A minibinder for an Aphanomyces CLASP N-terminal domain-containing protein

A largely helical surface that mixes small side chains with greasy and charged ones poses a problem of fit: a binder must cover the nonpolar parts without crowding them or stranding polar groups away from water. Here that surface belongs to a CLASP N-terminal domain-containing protein from Aphanomyces, and the binder is a helical protein of 74 residues. All structures and binding effects described are computed, not measured.

Target sequence, possibly one domain of the protein: MQSTVRPLKALMPTPSSPDVGDYCTRPVGRSESIDSTDTCTDSTTSEADGLDGSARGCDDKAVVVLTTSELQPLENVADEVAAMRRALQNHDWVVQYGAIETLRRAIVHHTEATLASIDQDVLRRLQDATLNLRSAMSKNALAALAECFEFAPDELAALDVAPVVESILNRAACEKKFLRDAADCALVKLATCVPTHRVLAALASVASSKNNKLCVAGCSSTVRPTLEGIGGTRWHAV

Starting binder: MSKEEKNKKRLIELLREIIEILEKKLKDPSFSEEQKEALRFVISRLEFFIEMLKKGKIDNIEEELKVFESVVED

Structure prediction before any mutation:
Amino acid sequence: MQSTVRPLKALMPTPSSPDVGDYCTRPVGRSESIDSTDTCTDSTTSEADGLDGSARGCDDKAVVVLTTSELQPLENVADEVAAMRRALQNHDWVVQYGAIETLRRAIVHHTEATLASIDQDVLRRLQDATLNLRSAMSKNALAALAECFEFAPDELAALDVAPVVESILNRAACEKKFLRDAADCALVKLATCVPTHRVLAALASVASSKNNKLCVAGCSSTVRPTLEGIGGTRWHAV
Amino acid sequence: MSKEEKNKKRLIELLREIIEILEKKLKDPSFSEEQKEALRFVISRLEFFIEMLKKGKIDNIEEELKVFESVVED
């Protein structure tokens, strides 16, 4: 079934490399040194096979992660949402990237039709993508989470969000500013849109763990002031 | 004791257990002051939630108990 996913060329992170291998981030000769904050890199292999020396340039400009306002509506909503759910399971990162973008278009432009598709399996895939070594995957997943919190907060609150919150907090402490910024945006949406008791439960879970990733996220200028400013506004009402 | 009162008491007990874990971390000198401020913030919000429970401001105690039971790790 043909979807309205952006052309494959627009999604490919490949610079003009002569290698035809898997386009993972192996040619990481860049000085970034592997998402070097302790909290950014735990879930991925940092080395890749020796593709061209410019593959890390993909983090800079090769793949454009759309902003929320740049997202376009779907044409065949039911079919494209169903295809997105199947594509999220695909091992090919390019297919997964397109699926995440389709999810973003669906939740932003077709919210009611998308709500039933927001389940724990989708959250698990977004958690994995947030921690992906490919920065474009991570940024796309962080944008999707921010949009899910904003457009489907009650559906997210009915799920176990602690694992995705932990992954967002990991990226809020990473070395790459654009990932920190995307993570901070997702944390703002979490804090402002999701019921406060569920946000508190997620933060308590992370803070009580041996990794204590909440303490790292407490360095974020966004999380603490936001929750303090609205701390009682989204508690259970009567 | 009614079932809802039992669930409310159990939930408050869980929240206090979490607070104790976080207070131990506050005493650990390996945490920075910035990290300790984040811990104090979470503790303050948990204490506020306990106060809301005591005042009867929280609906659906059984659901909240399930949520926080899933939070506690051994």

Each variant is made from the best design so far and compared with it. Residues numbered up to 74 are the binder's, and all higher numbers are the target's.

The first variant combines Glu37Lys in the second helix with Ile58Glu in a loop. Glu37 only grazes the target's Arg224, and Ile58 grazes His236. The variant is expected to be a much weaker binder, and no reliable bound arrangement emerges. Lysine may repel Arg224, or glutamate may disturb the binder's own packing, but the effects cannot be separated.

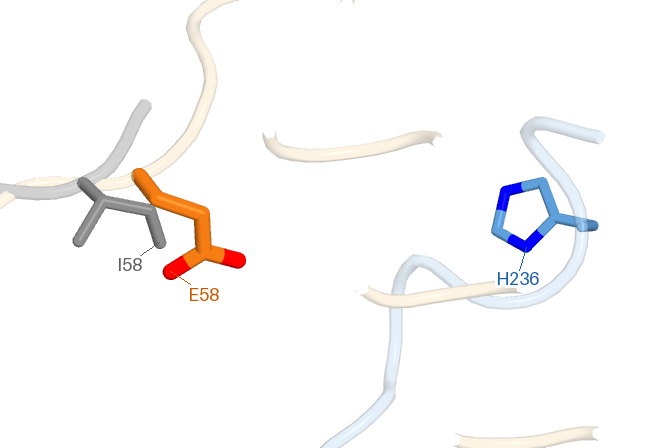
Ile58Glu near the target's His236, with the old side chain in gray, the new one in orange and target residues in blue. These views use one predicted model apiece and draw its polar contacts as dashes; the text goes by what most predictions agree on, which may be fewer bonds.

Phe41Asn replaces a ring in the second helix that lies against the target's Arg224, Leu227 and Glu228. Weaker binding is expected. Asparagine keeps only Arg224, although the binder's Arg45 now reaches Leu227. A short polar side chain probably cannot cover the leucine and the carbon stems of its charged neighbors.

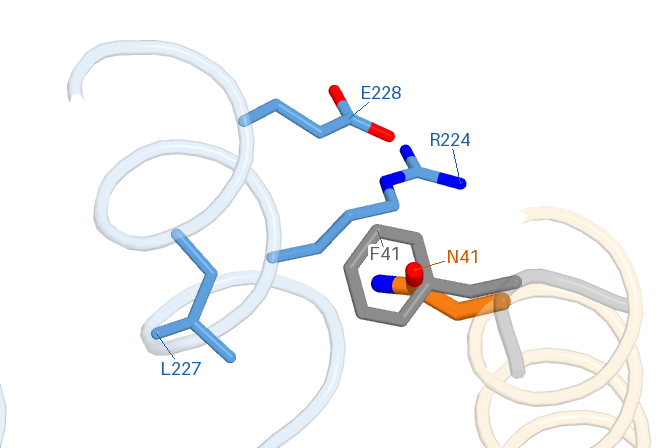
Phe41Asn beside the target's Arg224, Leu227 and Glu228.

Leu46Ile and Phe49Val come together in the second helix, where Leu46 rests on the target's Leu200 and Phe49 on Trp235. The result is expected to be a far weaker binder, with no dependable placement on the target. Both new residues branch close to the backbone, which suits helices less well, and valine lacks the ring's reach. Either could be responsible.

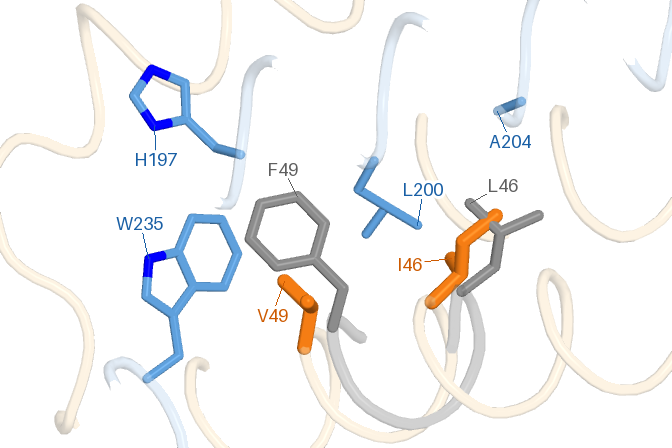
Leu46Ile and Phe49Val with the target's His197, Leu200, Ala204 and Trp235.

Phe41Tyr adds a hydroxyl to the ring on Arg224, Leu227 and Glu228, while Phe48Leu removes a ring that meets the target's Trp235. This pair is expected to make a weaker binder. Both new side chains keep those partners, but the binder shifts, with Glu37 forming a salt bridge to Arg224 and Met52 reaching Trp235. The contacts alone do not explain the decline.

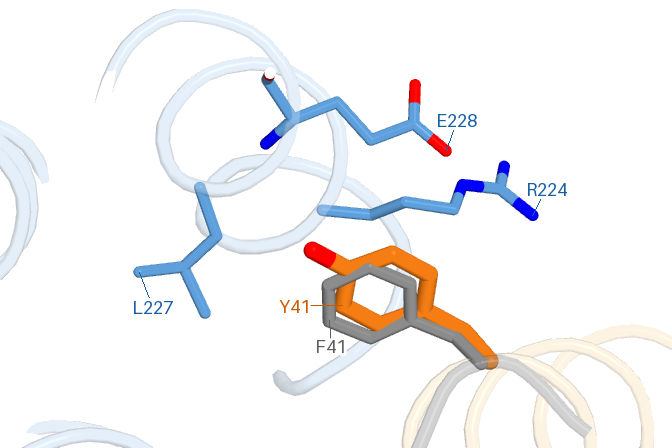
Phe41Tyr against the target's Arg224, Leu227 and Glu228.

Gln35Arg changes a second-helix residue that just brushes the target's Val216. The expectation is a weaker binder. Arginine skims Leu214 and Cys215, while Lys25 loses its hydrogen bond to the Ala207 backbone and Phe48 leaves Trp235. The longer, charged side chain may unsettle how the whole binder sits.

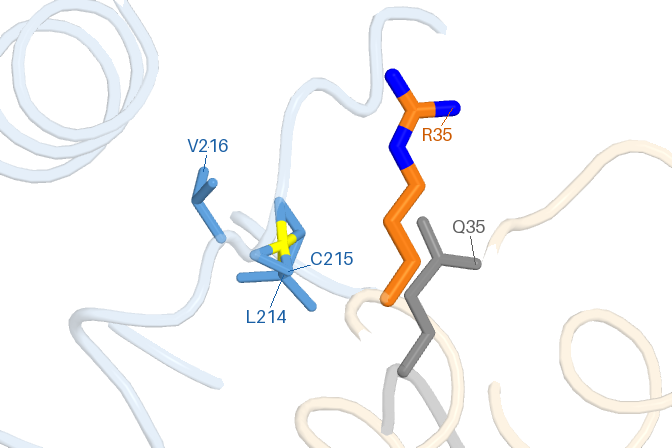
Gln35Arg near the target's Leu214, Cys215 and Val216.

Val42Trp enlarges a second-helix side chain that sits on the target's Ala204. Binding is expected to be much weaker, and the complex has no trustworthy geometry. The space here is probably too tight for tryptophan's fused rings.

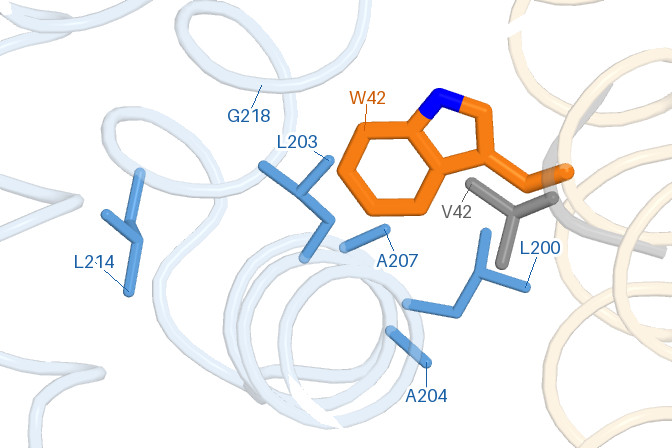
Val42Trp among the target's Leu200, Leu203, Ala204, Ala207, Leu214 and Gly218.

Glu34Asp shortens a second-helix residue with no lasting target contact, and Asp59His replaces a loop residue touching the target's Val238. Expected binding is about the same, and the starting design stays in place. Asp34 grazes Ser220, His59 has no steady partner, and Lys25 gains a hydrogen bond to Asn212. These edge positions seem to matter little, unless their effects cancel.

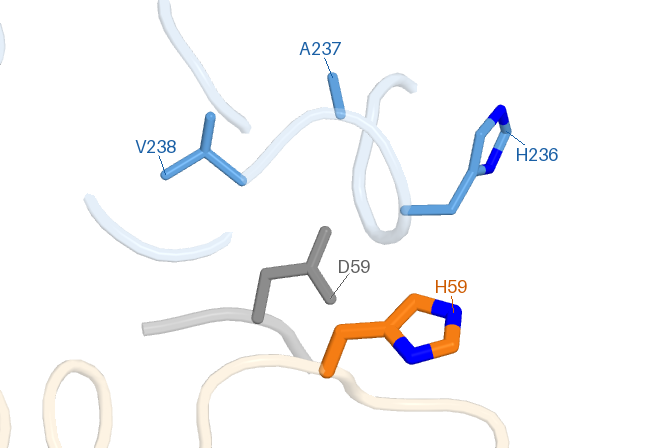
Asp59His near the target's His236, Ala237 and Val238.

Leu46Phe puts a ring in place of the leucine resting on the target's Leu200. This variant is expected to bind more weakly. Phenylalanine touches Ala204 as well as Leu200, and Phe68 reaches His197, but the binder moves. Its first helix loses the contacts of Ile21 with Ser208 and Leu22 with Ala207, along with Lys25's hydrogen bond to the Ser209 backbone. Extra bulk in the middle probably levers that helix away.

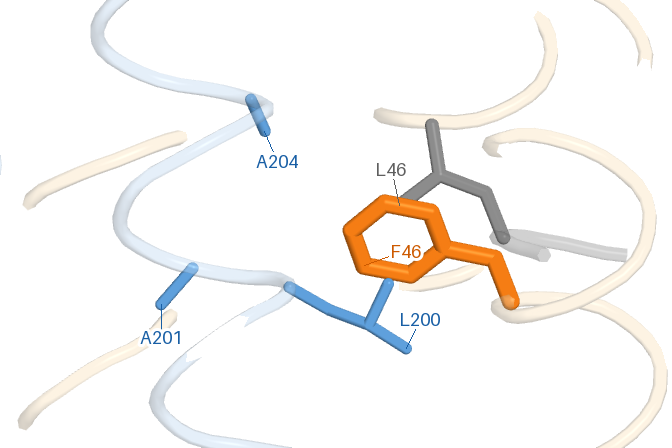
Leu46Phe beside the target's Leu200, Ala201 and Ala204.

Val42Ile adds one carbon to the side chain on the target's Ala204. It is expected to give a stronger binder and becomes the best design so far. Isoleucine keeps Ala204 and extends to Leu203. Taken with the tryptophan result, this suggests a small nonpolar gap with room for only modest growth.

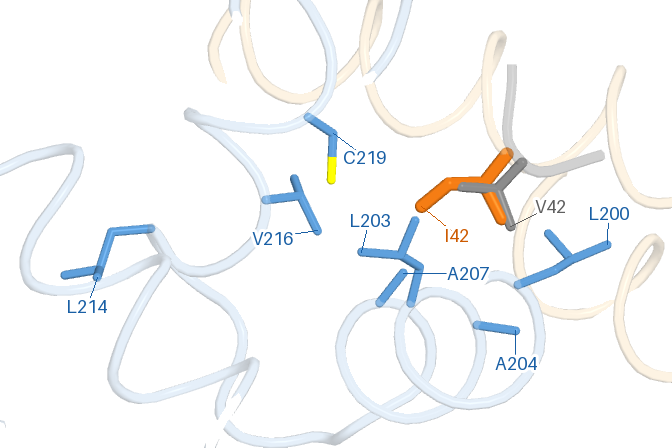
Val42Ile among the target's Leu200, Leu203, Ala204, Ala207, Leu214, Val216 and Cys219.

With Ile42 carried forward, Phe41Met replaces the ring on Arg224, Leu227 and Glu228, and Leu46Val shortens the side chain on Leu200. A much weaker binder is expected. Both positions keep their partners, yet the neighbors rearrange: Ile42 trades Leu203 for Leu227, Arg45 trades Leu200 for Ile230, Phe49 reaches Leu200, and Ala38 leaves Val216. The central packing appears sensitive to shape, though neither swap can be blamed alone.

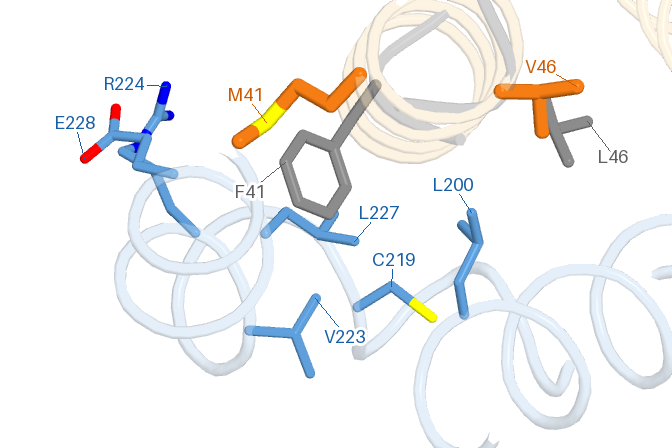
Phe41Met and Leu46Val with the target's Leu200, Cys219, Val223, Arg224, Leu227 and Glu228.

Lys25Met changes a first-helix lysine that lies against the target's Ser208 and hydrogen bonds to the backbone of Ala207 and Ser209. The swap is expected to weaken binding greatly. Methionine merely rests on Ala207. It has similar length but no amino group, so the likely loss is a donor for the backbone carbonyls where the target's helix ends.

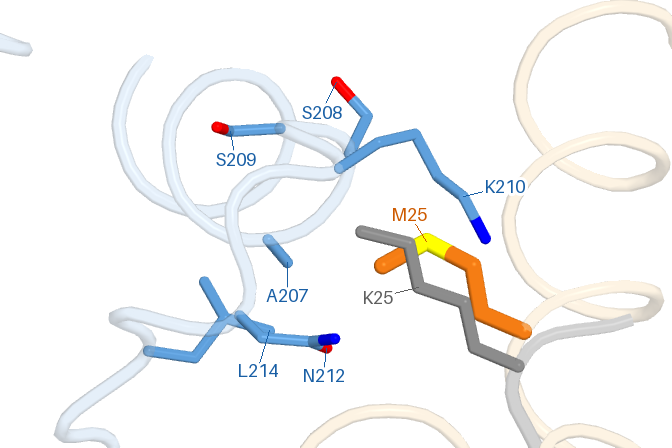
Lys25Met near the target's Ala207, Ser208, Ser209 and Asn212.

Lys57Ile is paired with Phe68Trp. Lys57, in a loop, touches the target's His236 and hydrogen bonds to it through its own backbone, while Phe68, in the third helix, meets Ala201. The combination is expected to be a stronger binder, and both swaps join the best design so far. Ile57 still touches His236 without the hydrogen bond, Trp68 spreads across Leu200, Ala201 and Ala204, and Met52 reaches Trp235. Broader nonpolar coverage may help, but this variant alone cannot divide the credit.

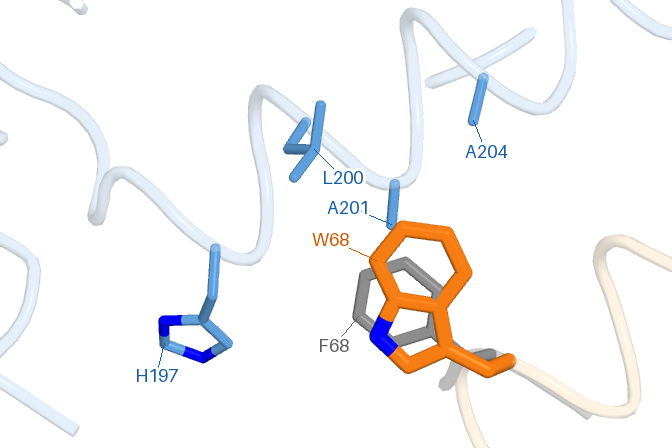
Phe68Trp over the target's His197, Leu200, Ala201 and Ala204.

Lys25Glu reverses the charge of the residue bonded to the Ala207 and Ser209 backbone. A far weaker binder is the expected result. Glutamate only skims Ala207 and Ser208, while Ile21 leaves Ser208 and Ala38 leaves Val216. New contacts of Phe31 with Lys213 and Glu37 with Arg224 do not compensate. Like methionine, glutamate cannot donate to the carbonyls, which points to the same cause.

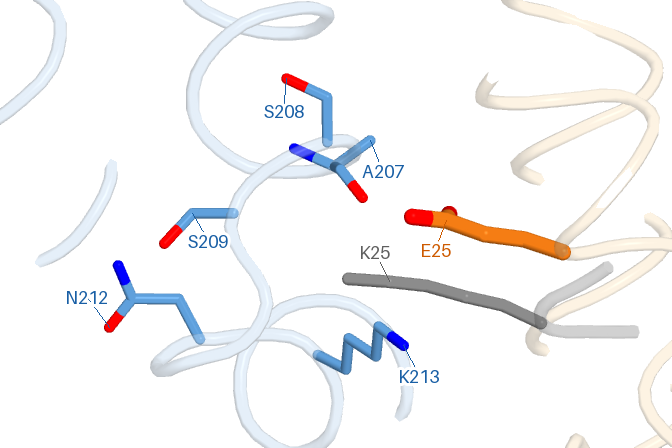
Lys25Glu near the target's Ala207, Ser208, Ser209, Asn212 and Lys213.

Trp68Phe restores the original ring where tryptophan spans the target's Leu200, Ala201 and Ala204, leaving Ile57 in place. The reversal is expected to produce a weaker binder. Phenylalanine holds only Ala201, although Ser30 and Phe31 pick up contacts with Lys213. This isolates a benefit from tryptophan, probably because the small alanines leave a shallow surface that a wide ring can cover.

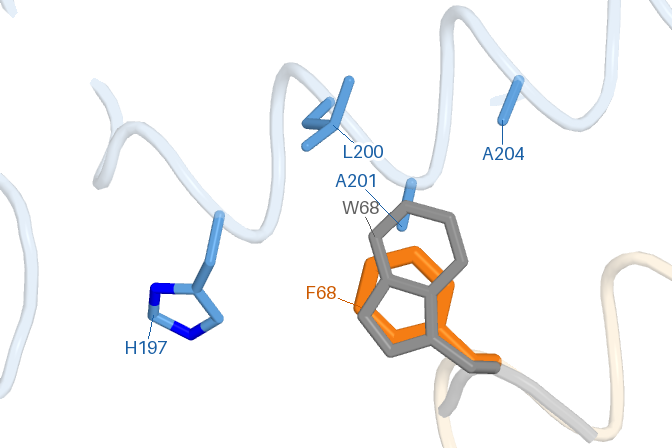
Trp68Phe over the target's His197, Leu200, Ala201 and Ala204.

Glu64Tyr accompanies Trp68Phe in the third helix. Glu64 rests on and hydrogen bonds to the target's His197 and forms a salt bridge with Arg198, while Trp68 covers Leu200, Ala201 and Ala204. Together they are expected to weaken binding. Tyrosine stays against His197 but exchanges the polar contacts for a hydrogen bond to the Trp235 backbone. Phe68 misses Ala204, and Met52 leaves Trp235. Since Trp68Phe is unfavorable by itself, tyrosine's own effect is unclear.

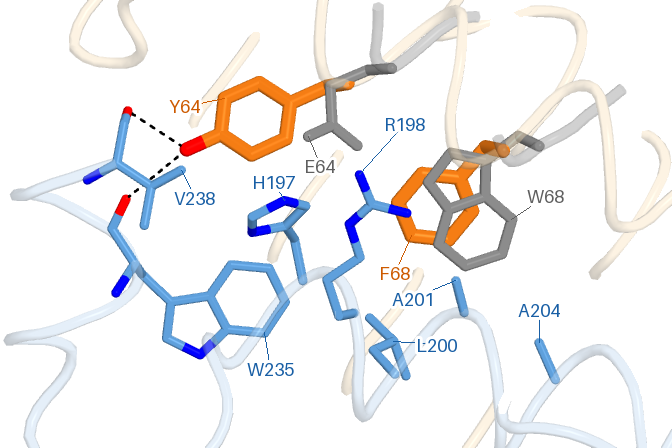
Glu64Tyr and Trp68Phe with the target's His197, Arg198, Leu200, Ala201, Ala204 and Trp235.

Ile21Asn and Leu22Arg make a greasy stretch of the first helix polar. Both original residues touch the target's Ser208, and Leu22 also meets Ala207. This design is expected to be a much weaker binder. Asn21 has no steady contact, while Arg22 touches Ser208 and hydrogen bonds to the Ala204 backbone. The binder shifts, and Lys25 bonds to the backbone of Ser208 instead of Ala207 and Ser209. The nonpolar pair probably helps position that lysine and may also stabilize the binder's fold.

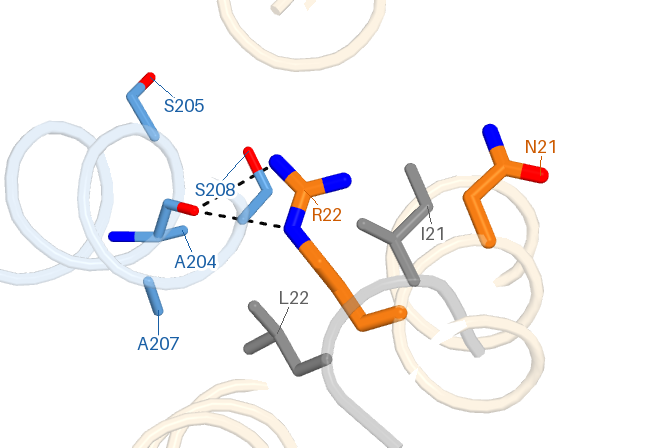
Ile21Asn and Leu22Arg beside the target's Ala204, Ser205, Ala207 and Ser208.

The best design overall carries Val42Ile, Lys57Ile and Phe68Trp. It is expected to be a much stronger binder than the starting design, and its interface is predicted with confidence.

Final binder: MSKEEKNKKRLIELLREIIEILEKKLKDPSFSEEQKEALRFIISRLEFFIEMLKKGIIDNIEEELKVWESVVED

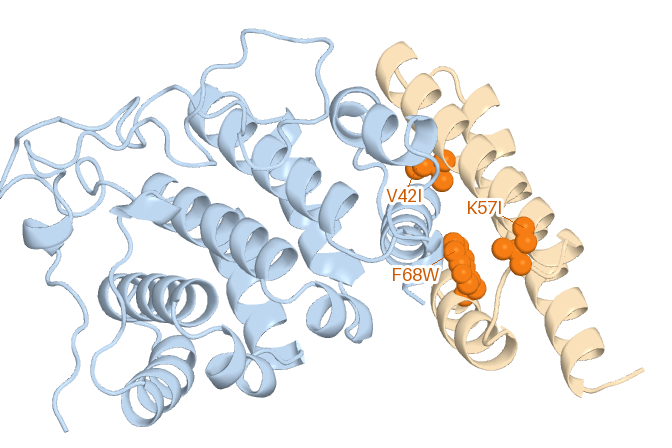
The whole final complex, with the target in pale blue, the binder in pale orange and the side chains that differ from the start as orange spheres.

For this target, the predictions favor closely sized nonpolar side chains along the helix running from Leu200 to Ser208. The binder does best with isoleucine at 42 against Leu203 and Ala204, leucine at 46 against Leu200, and tryptophan at 68 across Leu200, Ala201 and Ala204. Where that helix ends, they favor Lys25 as a hydrogen bond donor to the backbone, supported by nonpolar residues at 21 and 22. Phe41 is the preferred cover for Arg224, Leu227 and Glu228.

The modelled interface also places Phe48, Phe49 and Met52 around the target's Trp235, Ile57 on His236, and Glu63 and Glu64 opposite Arg198, though none of these is tested alone. The predictions argue against large rings at 42 or 46, a short polar residue at 41, arginine at 35, and losing the donor at 25. They also discourage additions that gain a local contact while displacing the rest of the binder.